Nanobody design against a cytidylate kinase family protein

The target is a cytidylate kinase family protein from a Candidatus Aenigmatarchaeota archaeon.

Target sequence: MAVIVVSGMPGAGSSTVASLLAKRLNLRHFSAGDFFKKKAVESGVKEGETRRATEFLLTERGSRKDFHVDIDDLQRELAKAGNIVIDGKLSIRLLSGLYDVSVWLKAPDDVRARRISGRDGIPEKEALKAVKERDRIERQSFLRIYGFDTFSQENEAGIVVDTSDMTPEEIVNLIVKKMKESNKKGW

Starting nanobody, numbered sequentially rather than by an antibody scheme: QVQLQESGGGLVQPGGSLRLSCAASGSISSFLAVGWYRQAPGKQREQVATIFVVGITMYADSVKGRFTISRDNAKNTVYLQMNSLKPEDTAVYYCNAREFREGPRRGDSWGQGTQVTVSS

Folding the sequences together gives this model.
Amino acid sequence: MAVIVVSGMPGAGSSTVASLLAKRLNLRHFSAGDFFKKKAVESGVKEGETRRATEFLLTERGSRKDFHVDIDDLQRELAKAGNIVIDGKLSIRLLSGLYDVSVWLKAPDDVRARRISGRDGIPEKEALKAVKERDRIERQSFLRIYGFDTFSQENEAGIVVDTSDMTPEEIVNLIVKKMKESNKKGW
Amino acid sequence: QVQLQESGGGLVQPGGSLRLSCAASGSISSFLAVGWYRQAPGKQREQVATIFVVGITMYADSVKGRFTISRDNAKNTVYLQMNSLKPEDTAVYYCNAREFREGPRRGDSWGQGTQVTVSS
Repeated sequence: MAVIVVSGMPGAGSSTVASLLAKRLNLRHFSAGDFFKKKAVESGVKEGETRRATEFLLTERGSRKDFHVDIDDLQRELAKAGNIVIDGKLSIRLLSGLYDVSVWLKAPDDVRARRISGRDGIPEKEALKAVKERDRIERQSFLRIYGFDTFSQENEAGIVVDTSDMTPEEIVNLIVKKMKESNKKGW
Repeated sequence: QVQLQESGGGLVQPGGSLRLSCAASGSISSFLAVGWYRQAPGKQREQVATIFVVGITMYADSVKGRFTISRDNAKNTVYLQMNSLKPEDTAVYYCNAREFREGPRRGDSWGQGTQVTVSS
């Protein structure tokens, strides 16, 4: 019964990497961020605007602790069920004791800005401002709701990957290699 | 407060099949998870099968490959298809719905149970 958790900085590729890792290992996949965005759409935020997830976090509904507790409870129950890769901004801390492998993905601000600039079609200077503001809003919001800094989860992760010069496939290859090296047999 | 009503239990010979239904008084898509537990005489209640709101399913090892949990959101009903039944499957089967935590009265909702008897 395998449970793998992937967290990281916004724009570091956590959801993409988690999806690919789940496919590679023939595991199920759950994304807390995707579920959060789905709930945002149900609350009136326009579908397909990923930058609007940060805006939803600032709303009364998106900032409520009980709403976030629901997502946390779902993550915990799925981890107990096993055979899953879970990705989420808070998952390393929130699922402590419930996973076999934890991965923290990081990248410098300028790398994350270039990725967002290319994906969203905005100038890099604008993307850099957005990345810094997104980091500030999310870290402050989650510090208020949960009492810890989301970026401090790097210190709790079993595997830390700087994604600066890596494709998602290369990142998955590295994670699998590190899992086999540290392993709990049968990877 | 949601109410759960099980049906479909009964007496069946080994190797037979039954389909249990759990009808909810409210929308099953609003629950974190809906599932089946069972309790045999003198035994603790044990988890059998669960379906999460996101569609992921979970089964006890003793029933994998024989039982299938499913749901119909339009009918607010969760089903347990039980095939290749064994005497060891004899128990009272309970439907359980786990609500998301909101407010001080959160917890599981349970049905009243339906008897499944597999006689050799």

All structures and outcomes here are a structural model's predictions, plausible but untested by experiment.

1. F52I, in the binder's CDR2, reduces predicted binding relative to the starting design, which remains the incumbent. F52 lies against target E77, L78 and A81, a helical patch with plenty of nonpolar surface. With isoleucine, the model cannot place the nanobody with confidence. The replacement is still hydrophobic, so the likely loss is the reach and flat face of the ring.

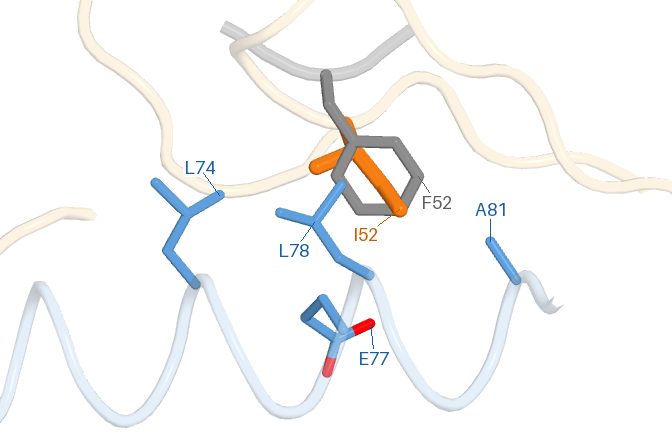
F52I near target L74, E77, L78 and A81, with the old side chain in gray, the new one in orange and target residues in blue. These views use one predicted model apiece and draw its polar contacts as dashes; the text follows the consensus of the predictions, so the two can differ.

2. I56V, also in CDR2, is inferior to the incumbent by the score. Binder I56 touches both target R28, on a strand, and L78, on a helix. Valine is only one carbon shorter, yet the mutant has no reliable binding pose. That carbon may be needed to span the two target residues.

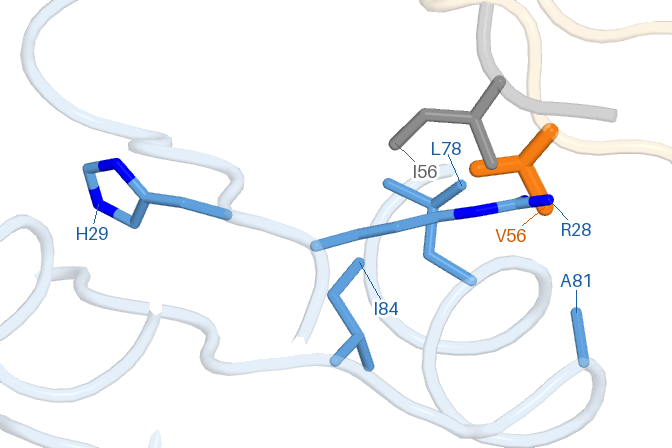
I56V with target R28, H29, L78, A81 and I84.

3. With L32N, in CDR1, predicted binding is reduced. The binder's leucine rests on target D73, L74 and E77, where it can cover L74 and the carbon stems of the two acids. Asparagine is similar in shape but polar, and probably covers this surface poorly. The mutant's placement is uncertain, and L32 is kept.

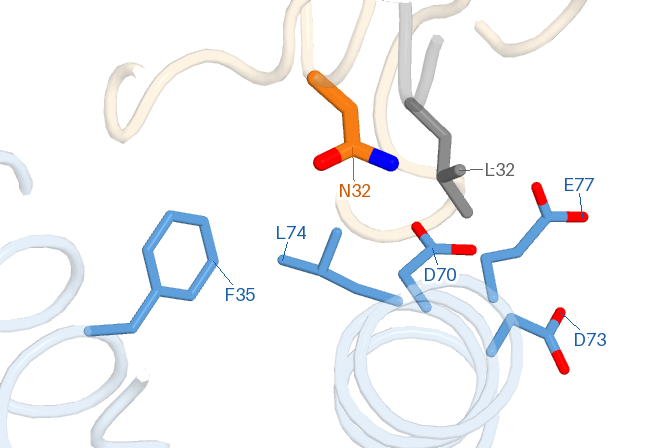
L32N beside target F35, D70, D73, L74 and E77.

4. L32T is inferior by the score to the unchanged incumbent. Threonine offers a methyl group to the same patch of target D73, L74 and E77, but it is shorter than leucine and carries a hydroxyl. Again no dependable pose emerges. Together, the two replacements suggest that this position needs nonpolar bulk, although they do not separate size from polarity.

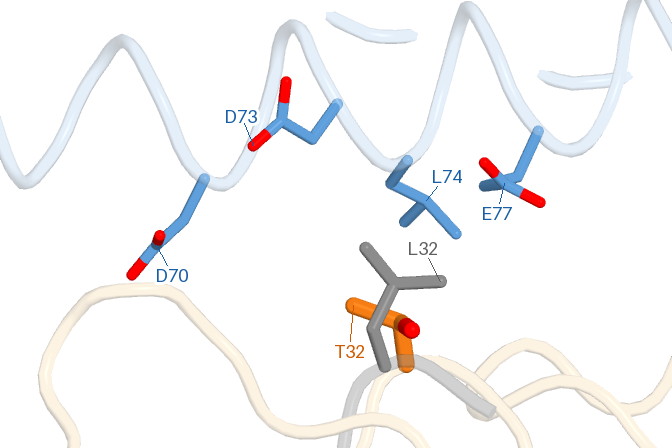
L32T beside target D70, D73, L74 and E77.

5. I56P reduces predicted binding, so I56 stays. The model finds no convincing arrangement of this complex. Like valine, proline probably lacks the reach to lie against both target R28 and L78. It also constrains the backbone next to binder T57, whose main chain hydrogen bonds to R28 in the incumbent, and that may be a further cost.

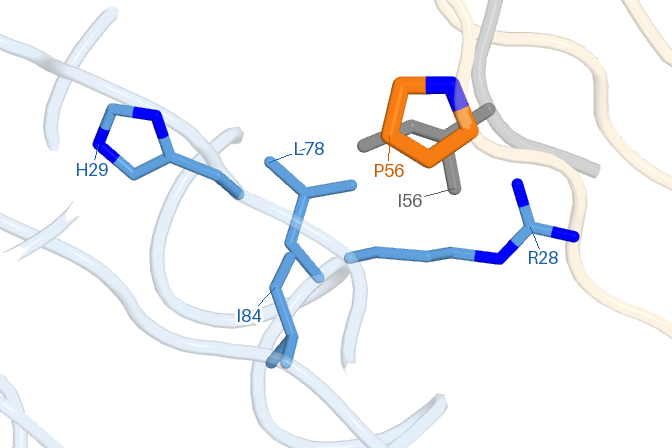
I56P with target R28, H29, L78 and I84.

6. For F100H, in CDR3, predicted binding is reduced and the incumbent stands. Binder F100 leans on target D70. Histidine keeps an aromatic ring and could in principle hydrogen bond to an aspartate, but it leaves the pose unresolved. The larger, nonpolar ring seems to matter more here than a polar partner for the acid.

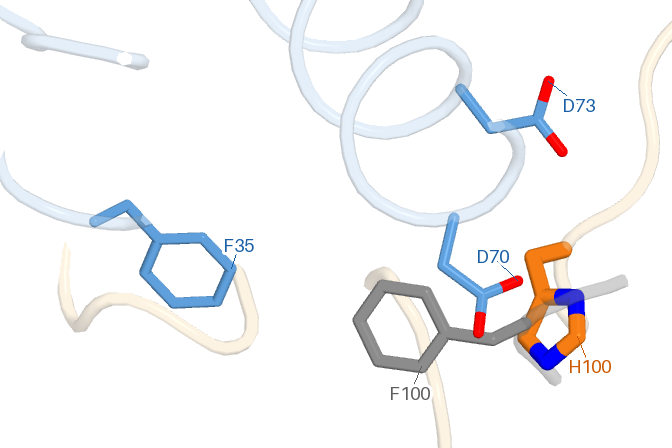
F100H near target F35, D70 and D73.

7. R101Y, in CDR3, leaves predicted binding essentially unchanged and is not carried forward. Binder R101 makes a backbone hydrogen bond to target D70 and a salt bridge with D73, but also sits near the like charge of R76. Tyrosine keeps the backbone bond and lies across target D66, V69 and D70. The added packing and relief from repulsion may offset the lost salt bridge.

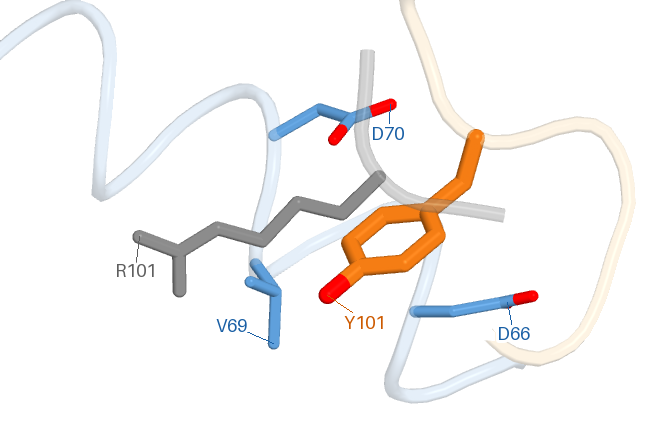
R101Y with target D66, V69 and D70, the old binder superimposed on the new pose.

8. M58N, in CDR2, improves predicted binding, and this mutant becomes the incumbent. Methionine and asparagine both touch target A81 at binder position 58, so the contacts do not explain the gain. One possibility is that a short polar side chain suits this spot better than a long, flexible hydrophobic one, since alanine offers little surface to bury.

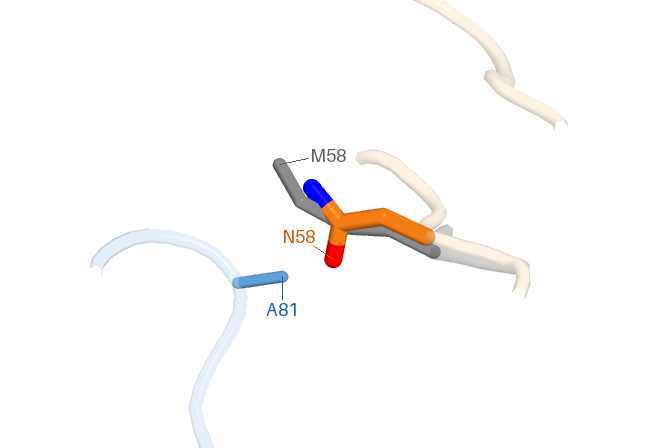
M58N next to target A81.

9. F100N is far inferior by the score to the M58N incumbent. In that design, binder F100 contacts target F35 as well as D70, giving its ring an aromatic partner. Asparagine removes the ring altogether, and the model no longer settles on a binding mode. As with histidine, a smaller and more polar side chain appears unable to supply the packing.

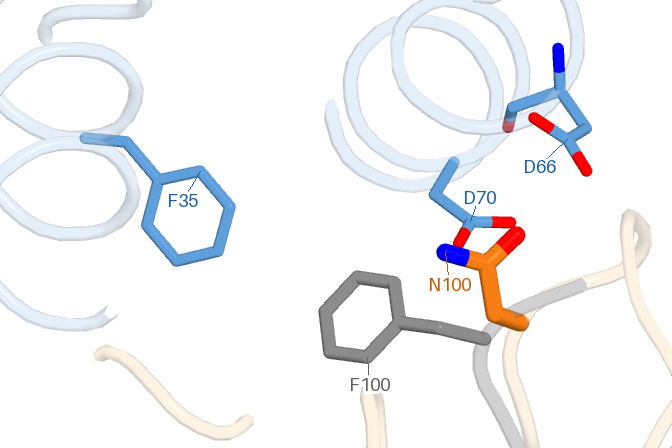
F100N with target F35, D66 and D70, the mutant superimposed on the earlier design's pose.

10. Predicted binding is reduced by R101L, and the incumbent holds. Arginine's backbone hydrogen bond to target D70 and salt bridge with D73 both disappear, while leucine only grazes D66 and D70. Tyrosine also gives up the charge without a net penalty, so charge alone is an unlikely explanation. Leucine seems to suffer because it neither preserves the backbone bond nor adds useful packing.

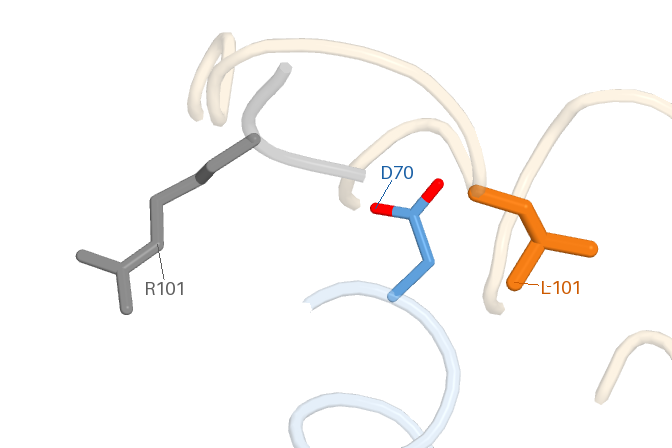
R101L near target D70, the old binder superimposed on the new pose.

11. A33R, in CDR1, is superior by the score, making A33R+M58N the incumbent. The binder's alanine has no consistent contact with the target. Arginine reaches target E77, lies against it and forms a salt bridge. The gain plausibly comes from putting a long, positive side chain where a previously idle position faces an acidic stretch of helix.

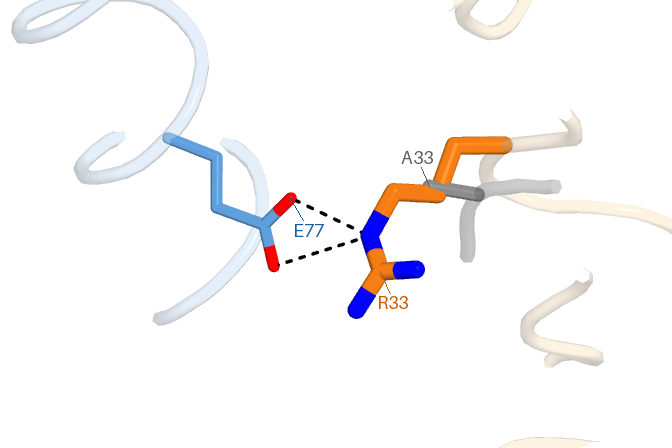
A33R with target E77.

12. F52L greatly reduces predicted binding, and the incumbent keeps F52. Leucine touches the same target residues as phenylalanine does in this background: L74, E77 and L78. The differences lie elsewhere. Binder R33 stops packing against E77, R98 loses its salt bridge with E77, and T57 loses its backbone hydrogen bond to R28. A new salt bridge from binder R101 to target D70 does not compensate. Taken with F52I, this suggests that the ring seats the nanobody so that other contacts can form.

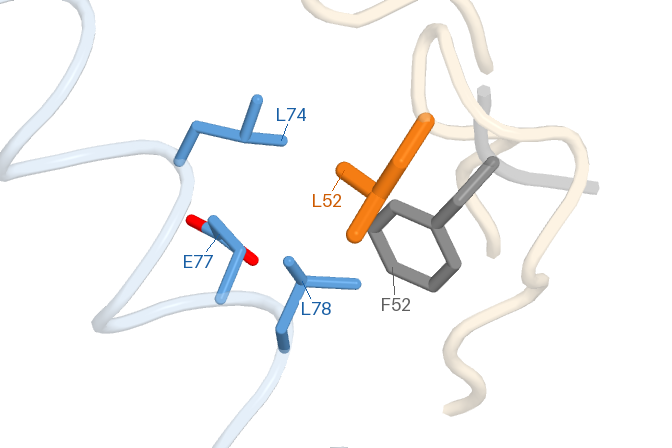
F52L against target L74, E77 and L78.

13. F100Y is much inferior to the incumbent by the score and is dropped. Here binder F100 contacts target K39, D70 and I71, while tyrosine retains K39 and D70 but loses I71. The added hydroxyl may be awkward to accommodate and shift the ring off its nonpolar partner. All three replacements tried here are more polar than phenylalanine, and keeping the aromatic ring is evidently not enough.

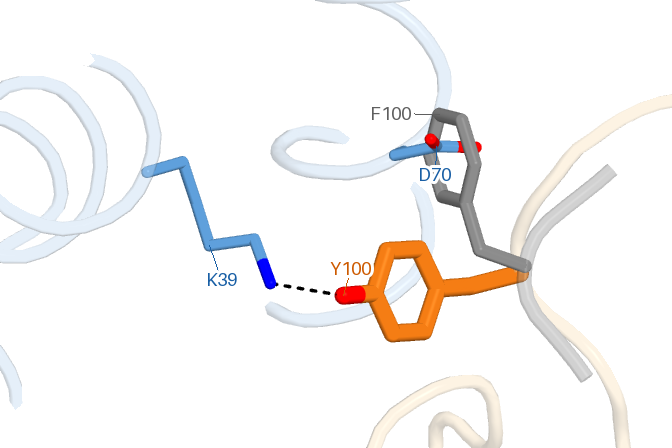
F100Y with target K39 and D70, the old binder superimposed on the new pose.

14. With R101Y, now on the A33R+M58N incumbent, predicted binding is about the same, and arginine is retained. In this background, either residue's only listed contact is the backbone hydrogen bond to target D70. A main-chain interaction needs no particular side chain, which fits the tie, provided the replacement leaves the loop in position, as leucine apparently does not.

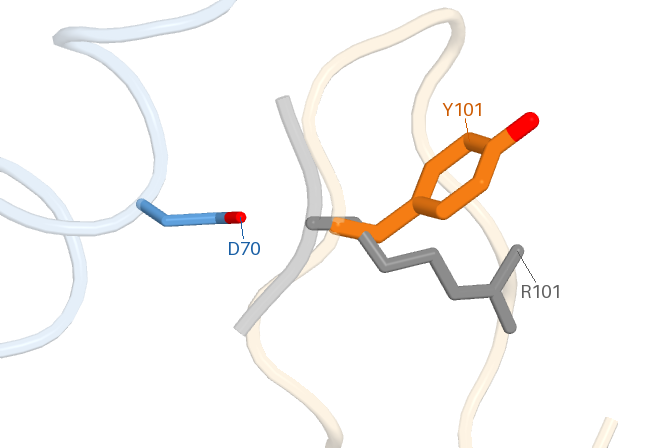
R101Y near target D70.

15. E102S, in CDR3, improves predicted binding and joins the incumbent. Binder E102 forms a salt bridge with target R61 and touches F67. Serine gives up both, instead resting against D66 and hydrogen bonding to D70 through both backbone and side chain. Elsewhere, binder L32 gains contact with target D73, while R98 loses a salt bridge to it. A small, neutral hydroxyl can probably approach these aspartates more closely than a glutamate, which they would repel.

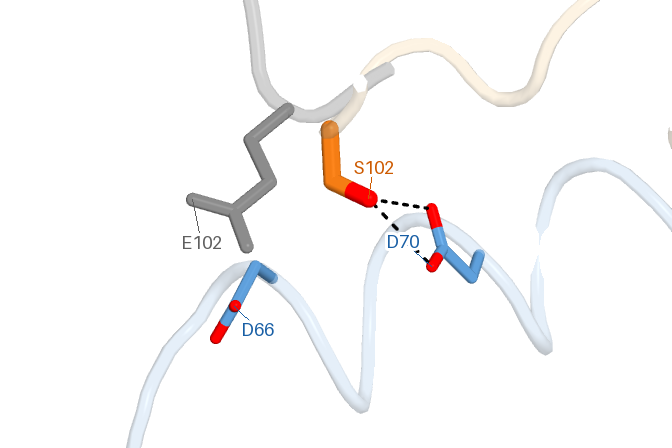
E102S with target D66 and D70, the old binder superimposed on the new pose.

The best design overall is A33R+M58N+E102S. It is far superior to the starting nanobody by the score, and its interface is modelled with confidence.

Final sequence: QVQLQESGGGLVQPGGSLRLSCAASGSISSFLRVGWYRQAPGKQREQVATIFVVGITNYADSVKGRFTISRDNAKNTVYLQMNSLKPEDTAVYYCNAREFRSGPRRGDSWGQGTQVTVSS

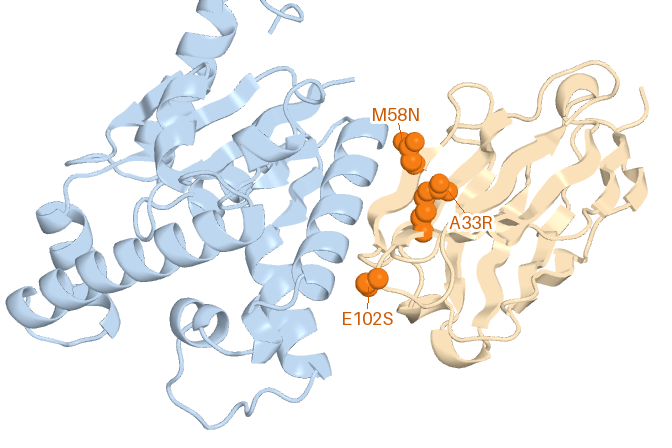
The whole final complex, with the target in pale blue, the binder in pale orange and side chains that differ from the start as orange spheres.

The predictions favor a binder that covers the nonpolar surface around target F30, F35, L74, L78 and A81 with closely fitting hydrophobic side chains. Binder F52 lies on E77, L78 and A81, L32 covers L74 and its acidic neighbors, and I56 spans R28 and L78. F100, against target D70, fares better than any replacement tried. Binder V53 and V54 extend the packing to F35 and F30, and the T57 backbone bonds to R28, though these three positions are untested.

Around that core, the predictions favor partners for the target's acids. Binder R33 and R98 both pair with E77, and a small hydrogen-bonding residue at 102, serine, suits D66 and D70. Position 101 accepts arginine or tyrosine. In the final design, its arginine touches target V69 and pairs with D73, while remaining close to the like-charged R76. At binder position 58, beside A81, asparagine is preferred to methionine.

The changes to avoid, by these predictions, are aliphatic replacements for the ring at binder position 52, shorter residues at 56, polar ones at 32 or 100, leucine at 101, and a return to glutamate at 102. Even conservative replacements in the core reduce predicted binding, while the gains come from positions around it.